# Editing a minibinder against 6,7-dimethyl-8-ribityllumazine synthase

The target is 6,7-dimethyl-8-ribityllumazine synthase from a Gammaproteobacteria bacterium.

Target sequence: MSKEKYNILVISSEFNEDIVNNLYVGVKKCFENKKVLADIKEIKVPGAFELPYMAKQALDNNSKNIDCIITLGCVIKGETAHFEFISSACANALAQLTLQSKVPIMFGVITTYNKSQALDRSKTNFDNKDNLNIGYNVANAAIKTLITLKEI

Starting binder sequence: GPAEKEATFQAALAAAQGGMQIILDAVEKAKDGGASDKELKLLHFKGKVFAGEMYNRFQSIMNPDQEKRFNAAMDDTLDQMEAVMAR

Folding the sequences together gives this model.
Amino acid sequence: MSKEKYNILVISSEFNEDIVNNLYVGVKKCFENKKVLADIKEIKVPGAFELPYMAKQALDNNSKNIDCIITLGCVIKGETAHFEFISSACANALAQLTLQSKVPIMFGVITTYNKSQALDRSKTNFDNKDNLNIGYNVANAAIKTLITLKEI
Amino acid sequence: GPAEKEATFQAALAAAQGGMQIILDAVEKAKDGGASDKELKLLHFKGKVFAGEMYNRFQSIMNPDQEKRFNAAMDDTLDQMEAVMAR
């Protein structure tokens, strides 16, 4: 760990908030398990569509005090109108933000056919080797990205 | 059914490929503009991170064959980035 403490901004969608809250627990658990010191702040937006917009606003207003942004969301195909449009718009916005930003922006949005799959990807039983919490996984990717960026 | 799931997969793949193309276009523009090796390596790394994020986002709607096709498509675009960087 080359930095003593990272400033992490989590931007969470309120849509499917029971799932997304468990993803947030996973983010925090990952930083604890990896023994990476972080000041983690959370802000909320109504839905996954707002995640790229809020990430851009946070960077435009205060990028110097943010080491990494982690966006969290849950899109269930049967519950979400306009799946194809949202998938494309979010992917394009994330790609554009990635090109424009020195701050890593991690996209921790899960996409499933049903709520049972989303629950399987947001379990908080972190001692279980079969745990598939996407919030944990995206936080781990964030840590690896921060380390790799210091080596480039 | 199977046809609907394939259509959903194709939409997810198209979204991921669209984002990968945006990054590949940036690699091409940077190379043609004389960007340093360090700048090009950063763009390629951003492509790798983006591909991983799209895999994680869509993994739960993919069967093993769709995963193989998805990963092959991401790898193809990453290989194109590497070819541009080597010119």

All structures and binding outcomes here are computational predictions, not measurements.

## 1. Phe50 to Gln

The first step changes Phe50 to Gln in the second helix of the starting binder, the initial template. The phenyl ring lies against Ala91, Leu94 and Ala95 on a target helix. The variant ranks about level with the template and is set aside. Gln50 keeps Leu94 and Ala95 and hydrogen-bonds to the Ala91 backbone, while binder Met54 now touches Ala91, which may offset the missing ring.

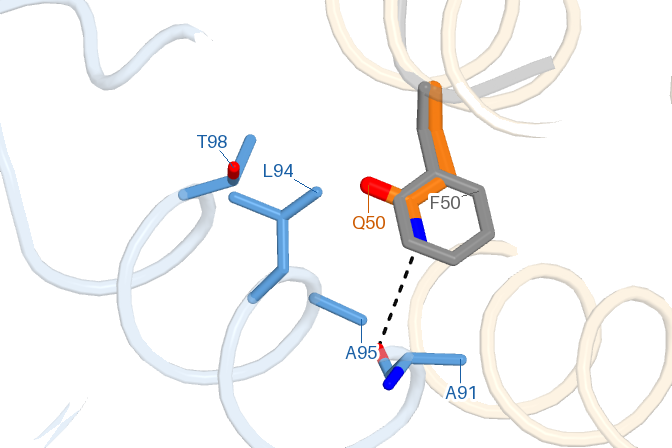
Phe50 to Gln beside target Ala91, Leu94, Ala95 and Thr98, with the old side chain gray, the new one orange and target residues blue. These views use one predicted model apiece and draw its polar contacts as dashes; the text counts only contacts that most of the models share.

## 2. Lys46 to Gly

Binder Lys46, also in the second helix, rests on target Thr98 and hydrogen-bonds to the backbone of Thr98 and Ser101. With Gly here, the design is predicted to bind worse, so Lys stays. Gly46 only grazes Thr98 and makes neither bond. The lysine amine probably anchors the binder to the carbonyls exposed where the target helix ends.

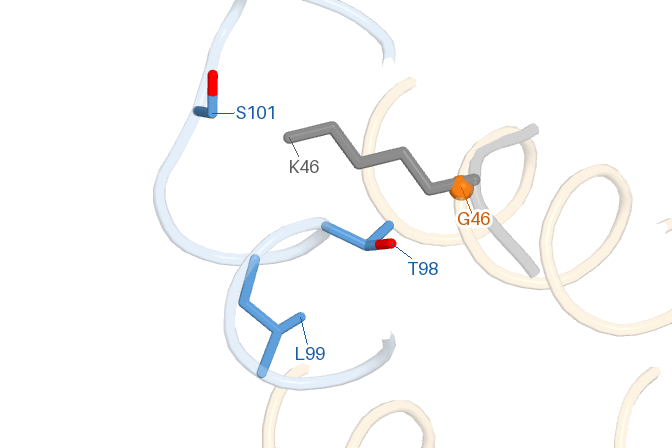
Lys46 to Gly, with target Thr98, Leu99 and Ser101.

## 3. Phe58 to Tyr

Late in the binder's second helix, Phe58 contacts target Ser87 and Thr111. Changing it to Tyr leaves predicted binding essentially unchanged, and the template stands. Tyr58 still touches Thr111 and hydrogen-bonds to Ser87, a bond that may only repay the cost of taking the hydroxyl out of water.

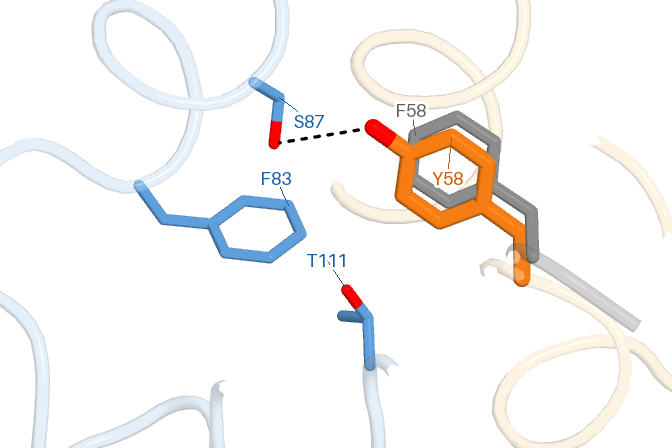
Phe58 to Tyr near target Phe83, Ser87 and Thr111.

## 4. Arg57 to Gly

Binder Arg57 lies along a target strand, touching Phe107 and Val109 and bonding to Thr111 through both side chain and backbone. The edit to Gly ranks much the same and is not adopted. The side-chain contacts disappear, but the main chain still hydrogen-bonds to Thr111, suggesting that the arginine side chain contributes little overall.

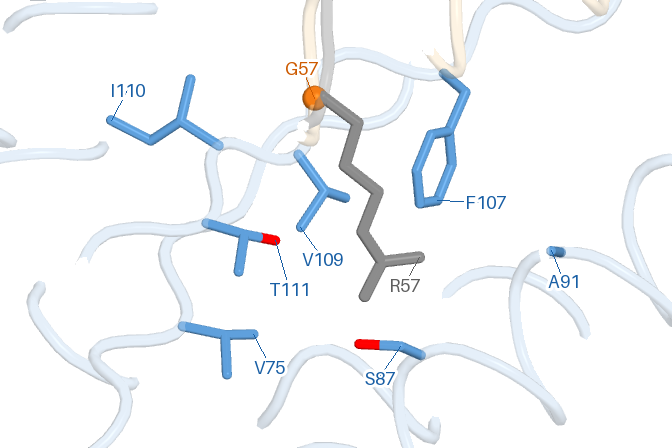
Arg57 to Gly among target residues including Phe107, Val109 and Thr111.

## 5. Phe50 to Val

Val now replaces binder Phe50, removing the ring from target Ala91, Leu94 and Ala95. The result is a comparable predicted binder, and Phe is retained. Val50 touches Thr98 instead, binder Met54 reaches Ala91, and binder Lys46 adds a bond to the target's Leu99 backbone. Neighbors may be compensating for the smaller residue.

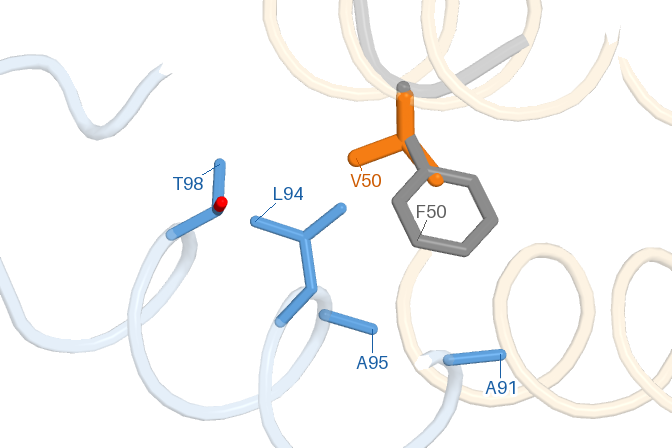
Phe50 to Val, with target Ala91, Leu94, Ala95 and Thr98.

## 6. Phe58 to Gln

This step changes binder Phe58, set against target Ser87 and Thr111, to Gln. The ranking hardly moves, and the template is kept. Gln58 merely brushes Thr111, while binder Arg57 gives up its side-chain bond to Thr111, bonds to the Ser87 backbone and touches target Ile110. These shifts may balance the lost packing.

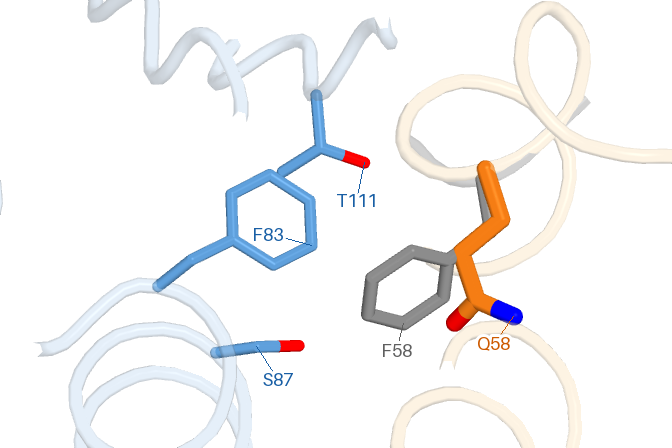
Phe58 to Gln beside target Phe83, Ser87 and Thr111.

## 7. Gln59 to Met

Gln59, at the end of the binder's second helix, makes only glancing contact with target Arg121. A Met here is predicted to bind about as well and is not carried forward. It skims Arg121 and Ile134, probably too lightly for its hydrophobic character to matter.

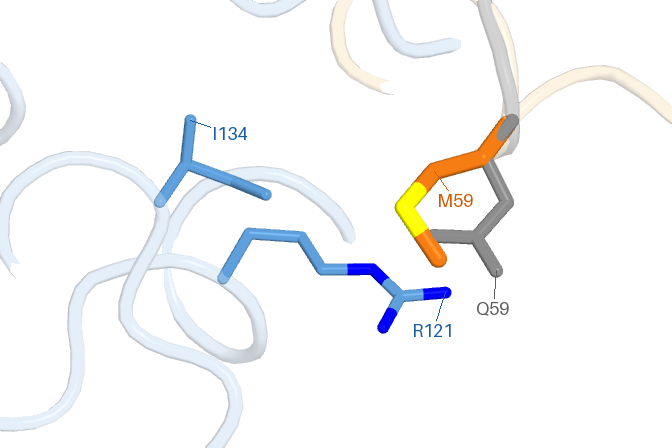
Gln59 to Met near target Arg121 and Ile134.

## 8. Phe58 to Glu

Changing binder Phe58 to Glu puts a negative charge where the ring meets target Ser87 and Thr111. The design ranks alongside the template, which remains in place. Glu58 hydrogen-bonds to both residues, and binder Arg57 trades its side-chain bond to Thr111 for one to the Ser87 backbone. Small hydroxyl-bearing partners plausibly suit polar and aromatic residues alike.

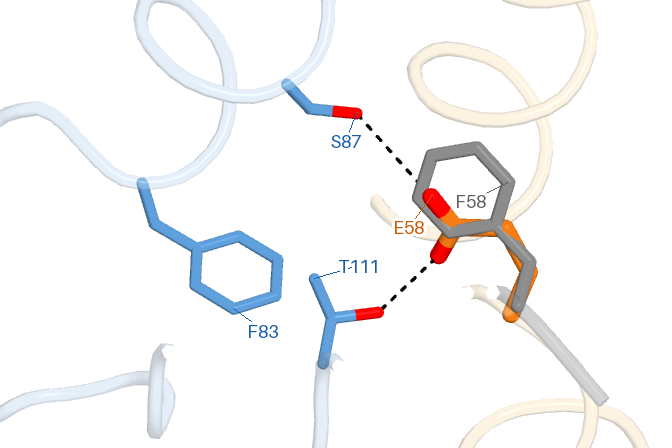
Phe58 to Glu, with target Phe83, Ser87 and Thr111.

## 9. Lys46 to His

His takes the place of binder Lys46, which touches target Thr98 and bonds to the backbone of Thr98 and Ser101. This is a far poorer predicted binder and is discarded. His46 keeps the Thr98 packing but loses the bonds, and binder Phe45 leaves target Ile152. As with Gly, the missing long, charged donor is the likely cause, though the contacts do not establish why His fares so much worse.

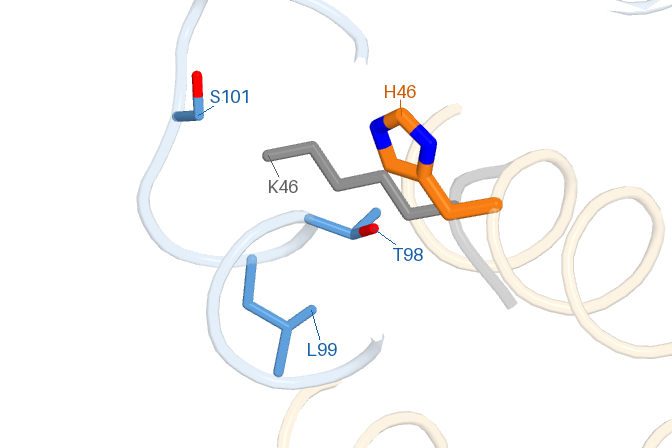
Lys46 to His beside target Thr98, Leu99 and Ser101.

## 10. Ala15 to Met

In the binder's first helix, Ala15 faces target Ser87 and Ser88. Enlarging it to Met makes no clear difference to predicted binding, so Ala remains. Met15 also reaches Ala91, but binder Ile23, Phe45 and Ile61 lose touch with target Ala95, Ile152 and Thr111, respectively, perhaps cancelling the gain.

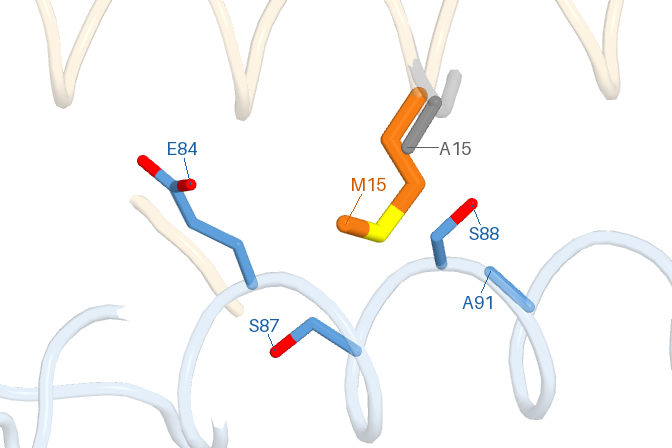
Ala15 to Met among target Glu84, Ser87, Ser88 and Ala91.

## 11. Glu53 to Asn

Midway along the binder's second helix, Glu53 lies on target Met106 and Phe107 and hydrogen-bonds to the Phe107 backbone. With Asn in its place, the design ranks better and becomes the template. Asn53 preserves those contacts, adds packing on Leu94 and also bonds to the Ile105 backbone. An amide both donates and accepts hydrogen bonds, so it probably matches the strand's backbone better than a carboxylate, without burying a charge.

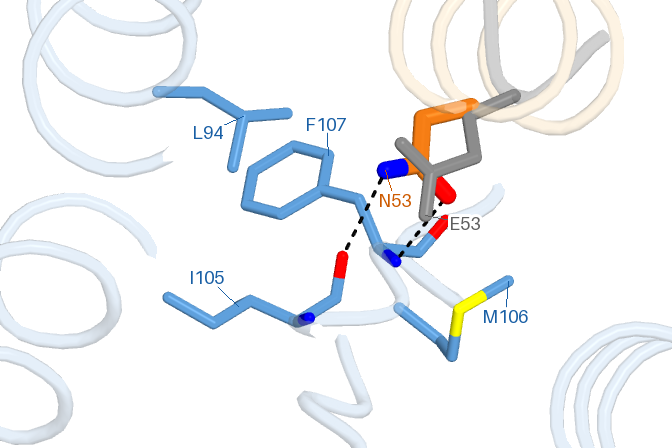
Glu53 to Asn, with target Leu94, Ile105, Met106 and Phe107.

## 12. Arg57 to Phe

On the Asn53 template, binder Arg57 touches target Phe107 and bonds to Thr111 through side chain and backbone. Changing it to Phe gives a better predicted binder, which is carried forward as the template. Phe57 retains the backbone bonding and nestles against Ser87, Cys90, Phe107 and Val109. The ring appears to fill a largely nonpolar pocket between the target's helix and strand that neither Arg nor Gly exploits.

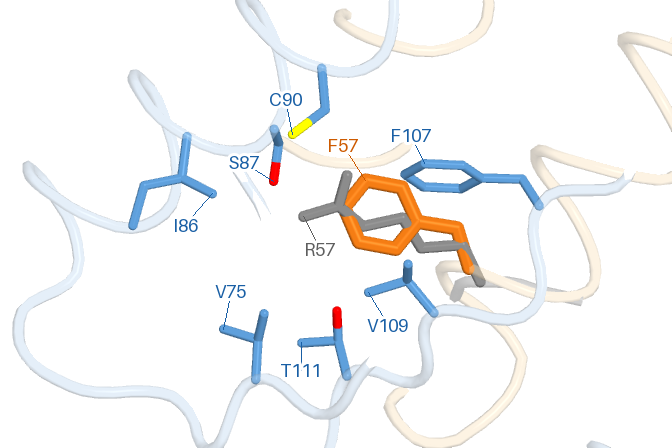
Arg57 to Phe among target residues including Ser87, Cys90, Phe107, Val109 and Thr111.

## 13. Lys5 to Arg

Near the start of the binder's first helix, Lys5 leans on Tyr113 in a target loop. The Arg variant ranks about equally, leaving the template with Asn53 and Phe57 as it is. Arg5 makes the same contact, as might be expected of another long, positive side chain.

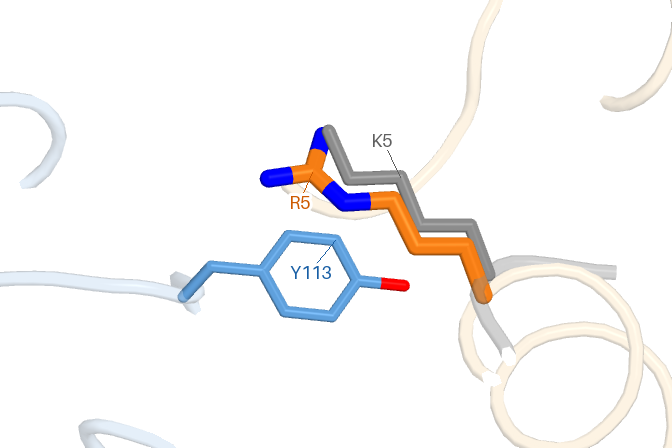
Lys5 to Arg beside target Tyr113.

## 14. Ile61 to Leu

Ile61, in the loop after the binder's second helix, covers target Thr111, Thr112 and Tyr113. Its isomer Leu is predicted to bind similarly and is not kept. Leu61 holds these contacts and adds Phe83, while binder Ser60 touches target Thr112 and bonds to Gln117. Either branched shape seems to serve.

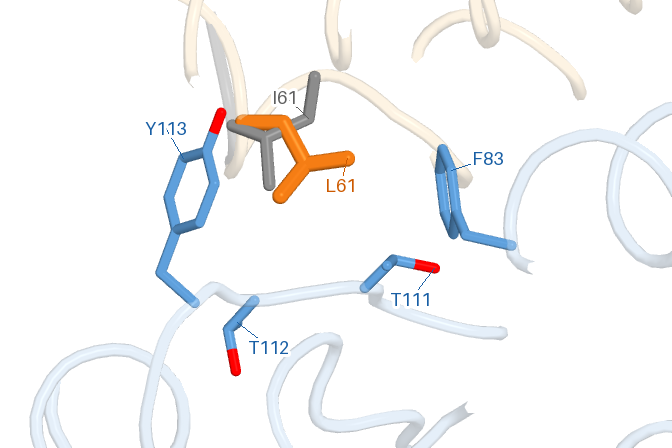
Ile61 to Leu, with target Phe83, Thr111, Thr112 and Tyr113.

## 15. Lys38 to Met

Early in the binder's second helix, Lys38 scarcely reaches target Ile152. An edit to Met yields an equivalent predicted binder, and Lys stays. Met38 does settle against Ile152, but this contact with the target's terminal residue is probably too peripheral to help.

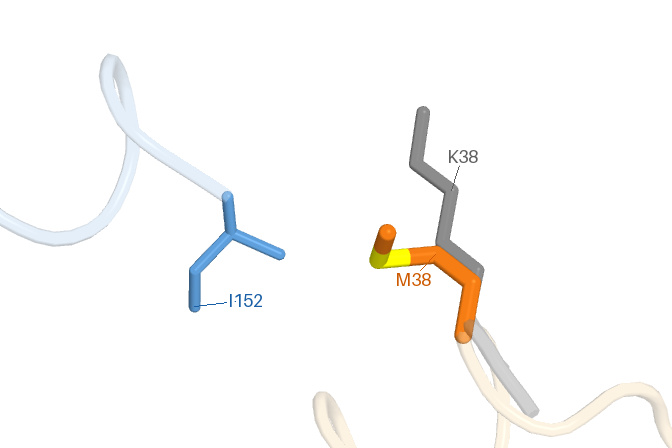
Lys38 to Met near target Ile152.

## 16. Lys5 to Gly

Changing binder Lys5 to Gly removes the side chain that rests on target Tyr113. The design ranks about where the template does and is passed over. Gly5 hardly meets Tyr113, while the backbone of binder Ile61 gains a bond to it. The lysine contact appears dispensable.

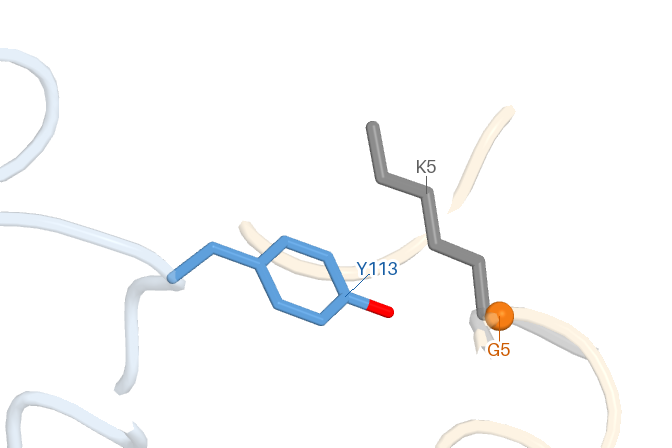
Lys5 to Gly, with target Tyr113.

## 17. Phe57 to Leu

Binder Phe57, which contacts target Ser87, Cys90, Phe107 and Val109 and bonds to Thr111 through its backbone, becomes Leu. The variant ranks worse, so the template keeps Phe. Leu57 maintains the backbone bonding and touches Phe107, Val109 and Thr111, but misses Ser87 and Cys90. Hydrophobicity alone seems insufficient, and the larger, flat ring is probably needed to span the pocket.

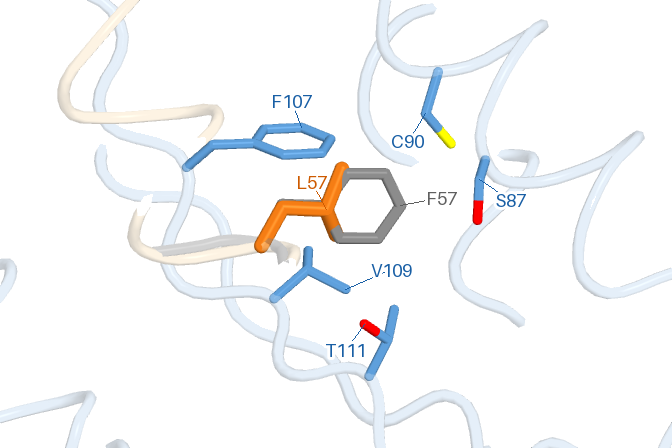
Phe57 to Leu among target Ser87, Cys90, Phe107, Val109 and Thr111.

## 18. Leu43 to Lys

Leu43, in the binder's second helix, lightly brushes target Leu99. Replacing it with Lys leaves the ranking nearly unaltered, and the edit is dropped. Lys43 has no consistent target contact, suggesting that this position lies at the margin of the interface.

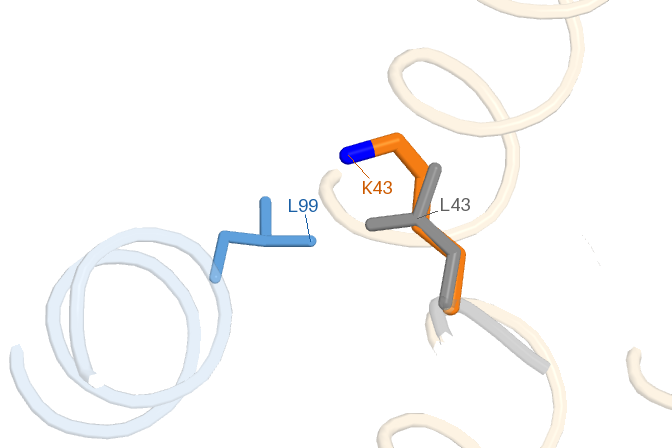
Leu43 to Lys near target Leu99.

## 19. Lys5 to Glu

The edit of binder Lys5 to Glu reverses the charge lying against target Tyr113. Predicted binding is about the same, and the template is unchanged. Glu5 still touches Tyr113 and bonds to it through its own backbone. Together with Arg and Gly, this implies that neither charge nor size matters much here.

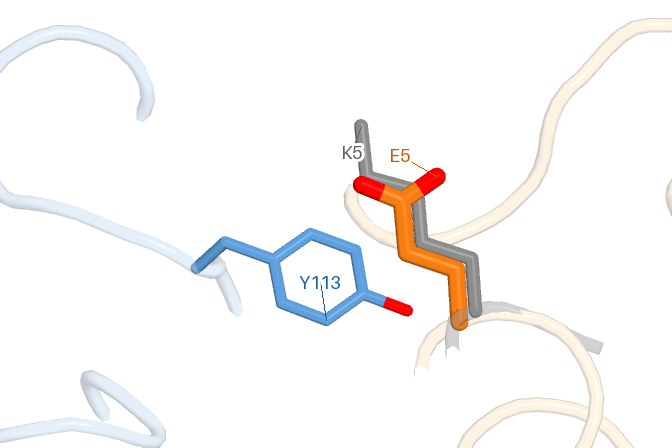
Lys5 to Glu beside target Tyr113.

## The resulting design

The best design carries Glu53 to Asn and Arg57 to Phe. It ranks far better than the starting binder, and its interface is predicted with confidence.

Final binder sequence: GPAEKEATFQAALAAAQGGMQIILDAVEKAKDGGASDKELKLLHFKGKVFAGNMYNFFQSIMNPDQEKRFNAAMDDTLDQMEAVMAR

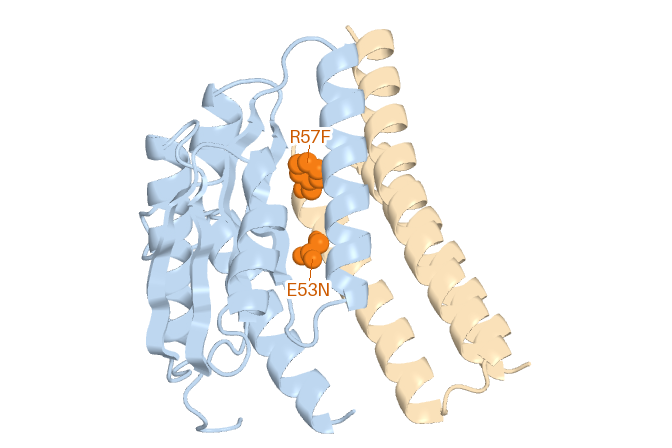
The whole final complex, with the target pale blue, the binder pale orange and side chains that differ from the start as orange spheres.

## What the target wants from a binder

The predictions favor three features on the binder's second helix. Position 46 does best with Lys, whose long side chain bonds to the target backbone at Thr98, Leu99 and Ser101. Position 53 prefers Asn to Glu, placing a neutral amide against the backbone of target Ile105 and Phe107. Position 57 prefers Phe, bridging target Ser87 and Cys90 to Phe107 and Val109 while its main chain bonds to Thr111. The predictions argue against Gly and especially His at 46, and against Arg, Gly or Leu in place of Phe57.

Binder Phe45 lies on target Thr145, Thr148, Leu149 and Ile152, and binder Thr8, Ala11, Ile22, Ile23 and Ala26 line the target surface from Lys77 to Leu99. These positions are never edited, so their preferences remain unknown. Binder positions 50 and 58 accept polar replacements, although these are tested only before Asn53 and Phe57 are introduced. Positions 5, 15, 38, 43, 59 and 61 tolerate the edits tried, and added contacts there bring no clear predicted benefit.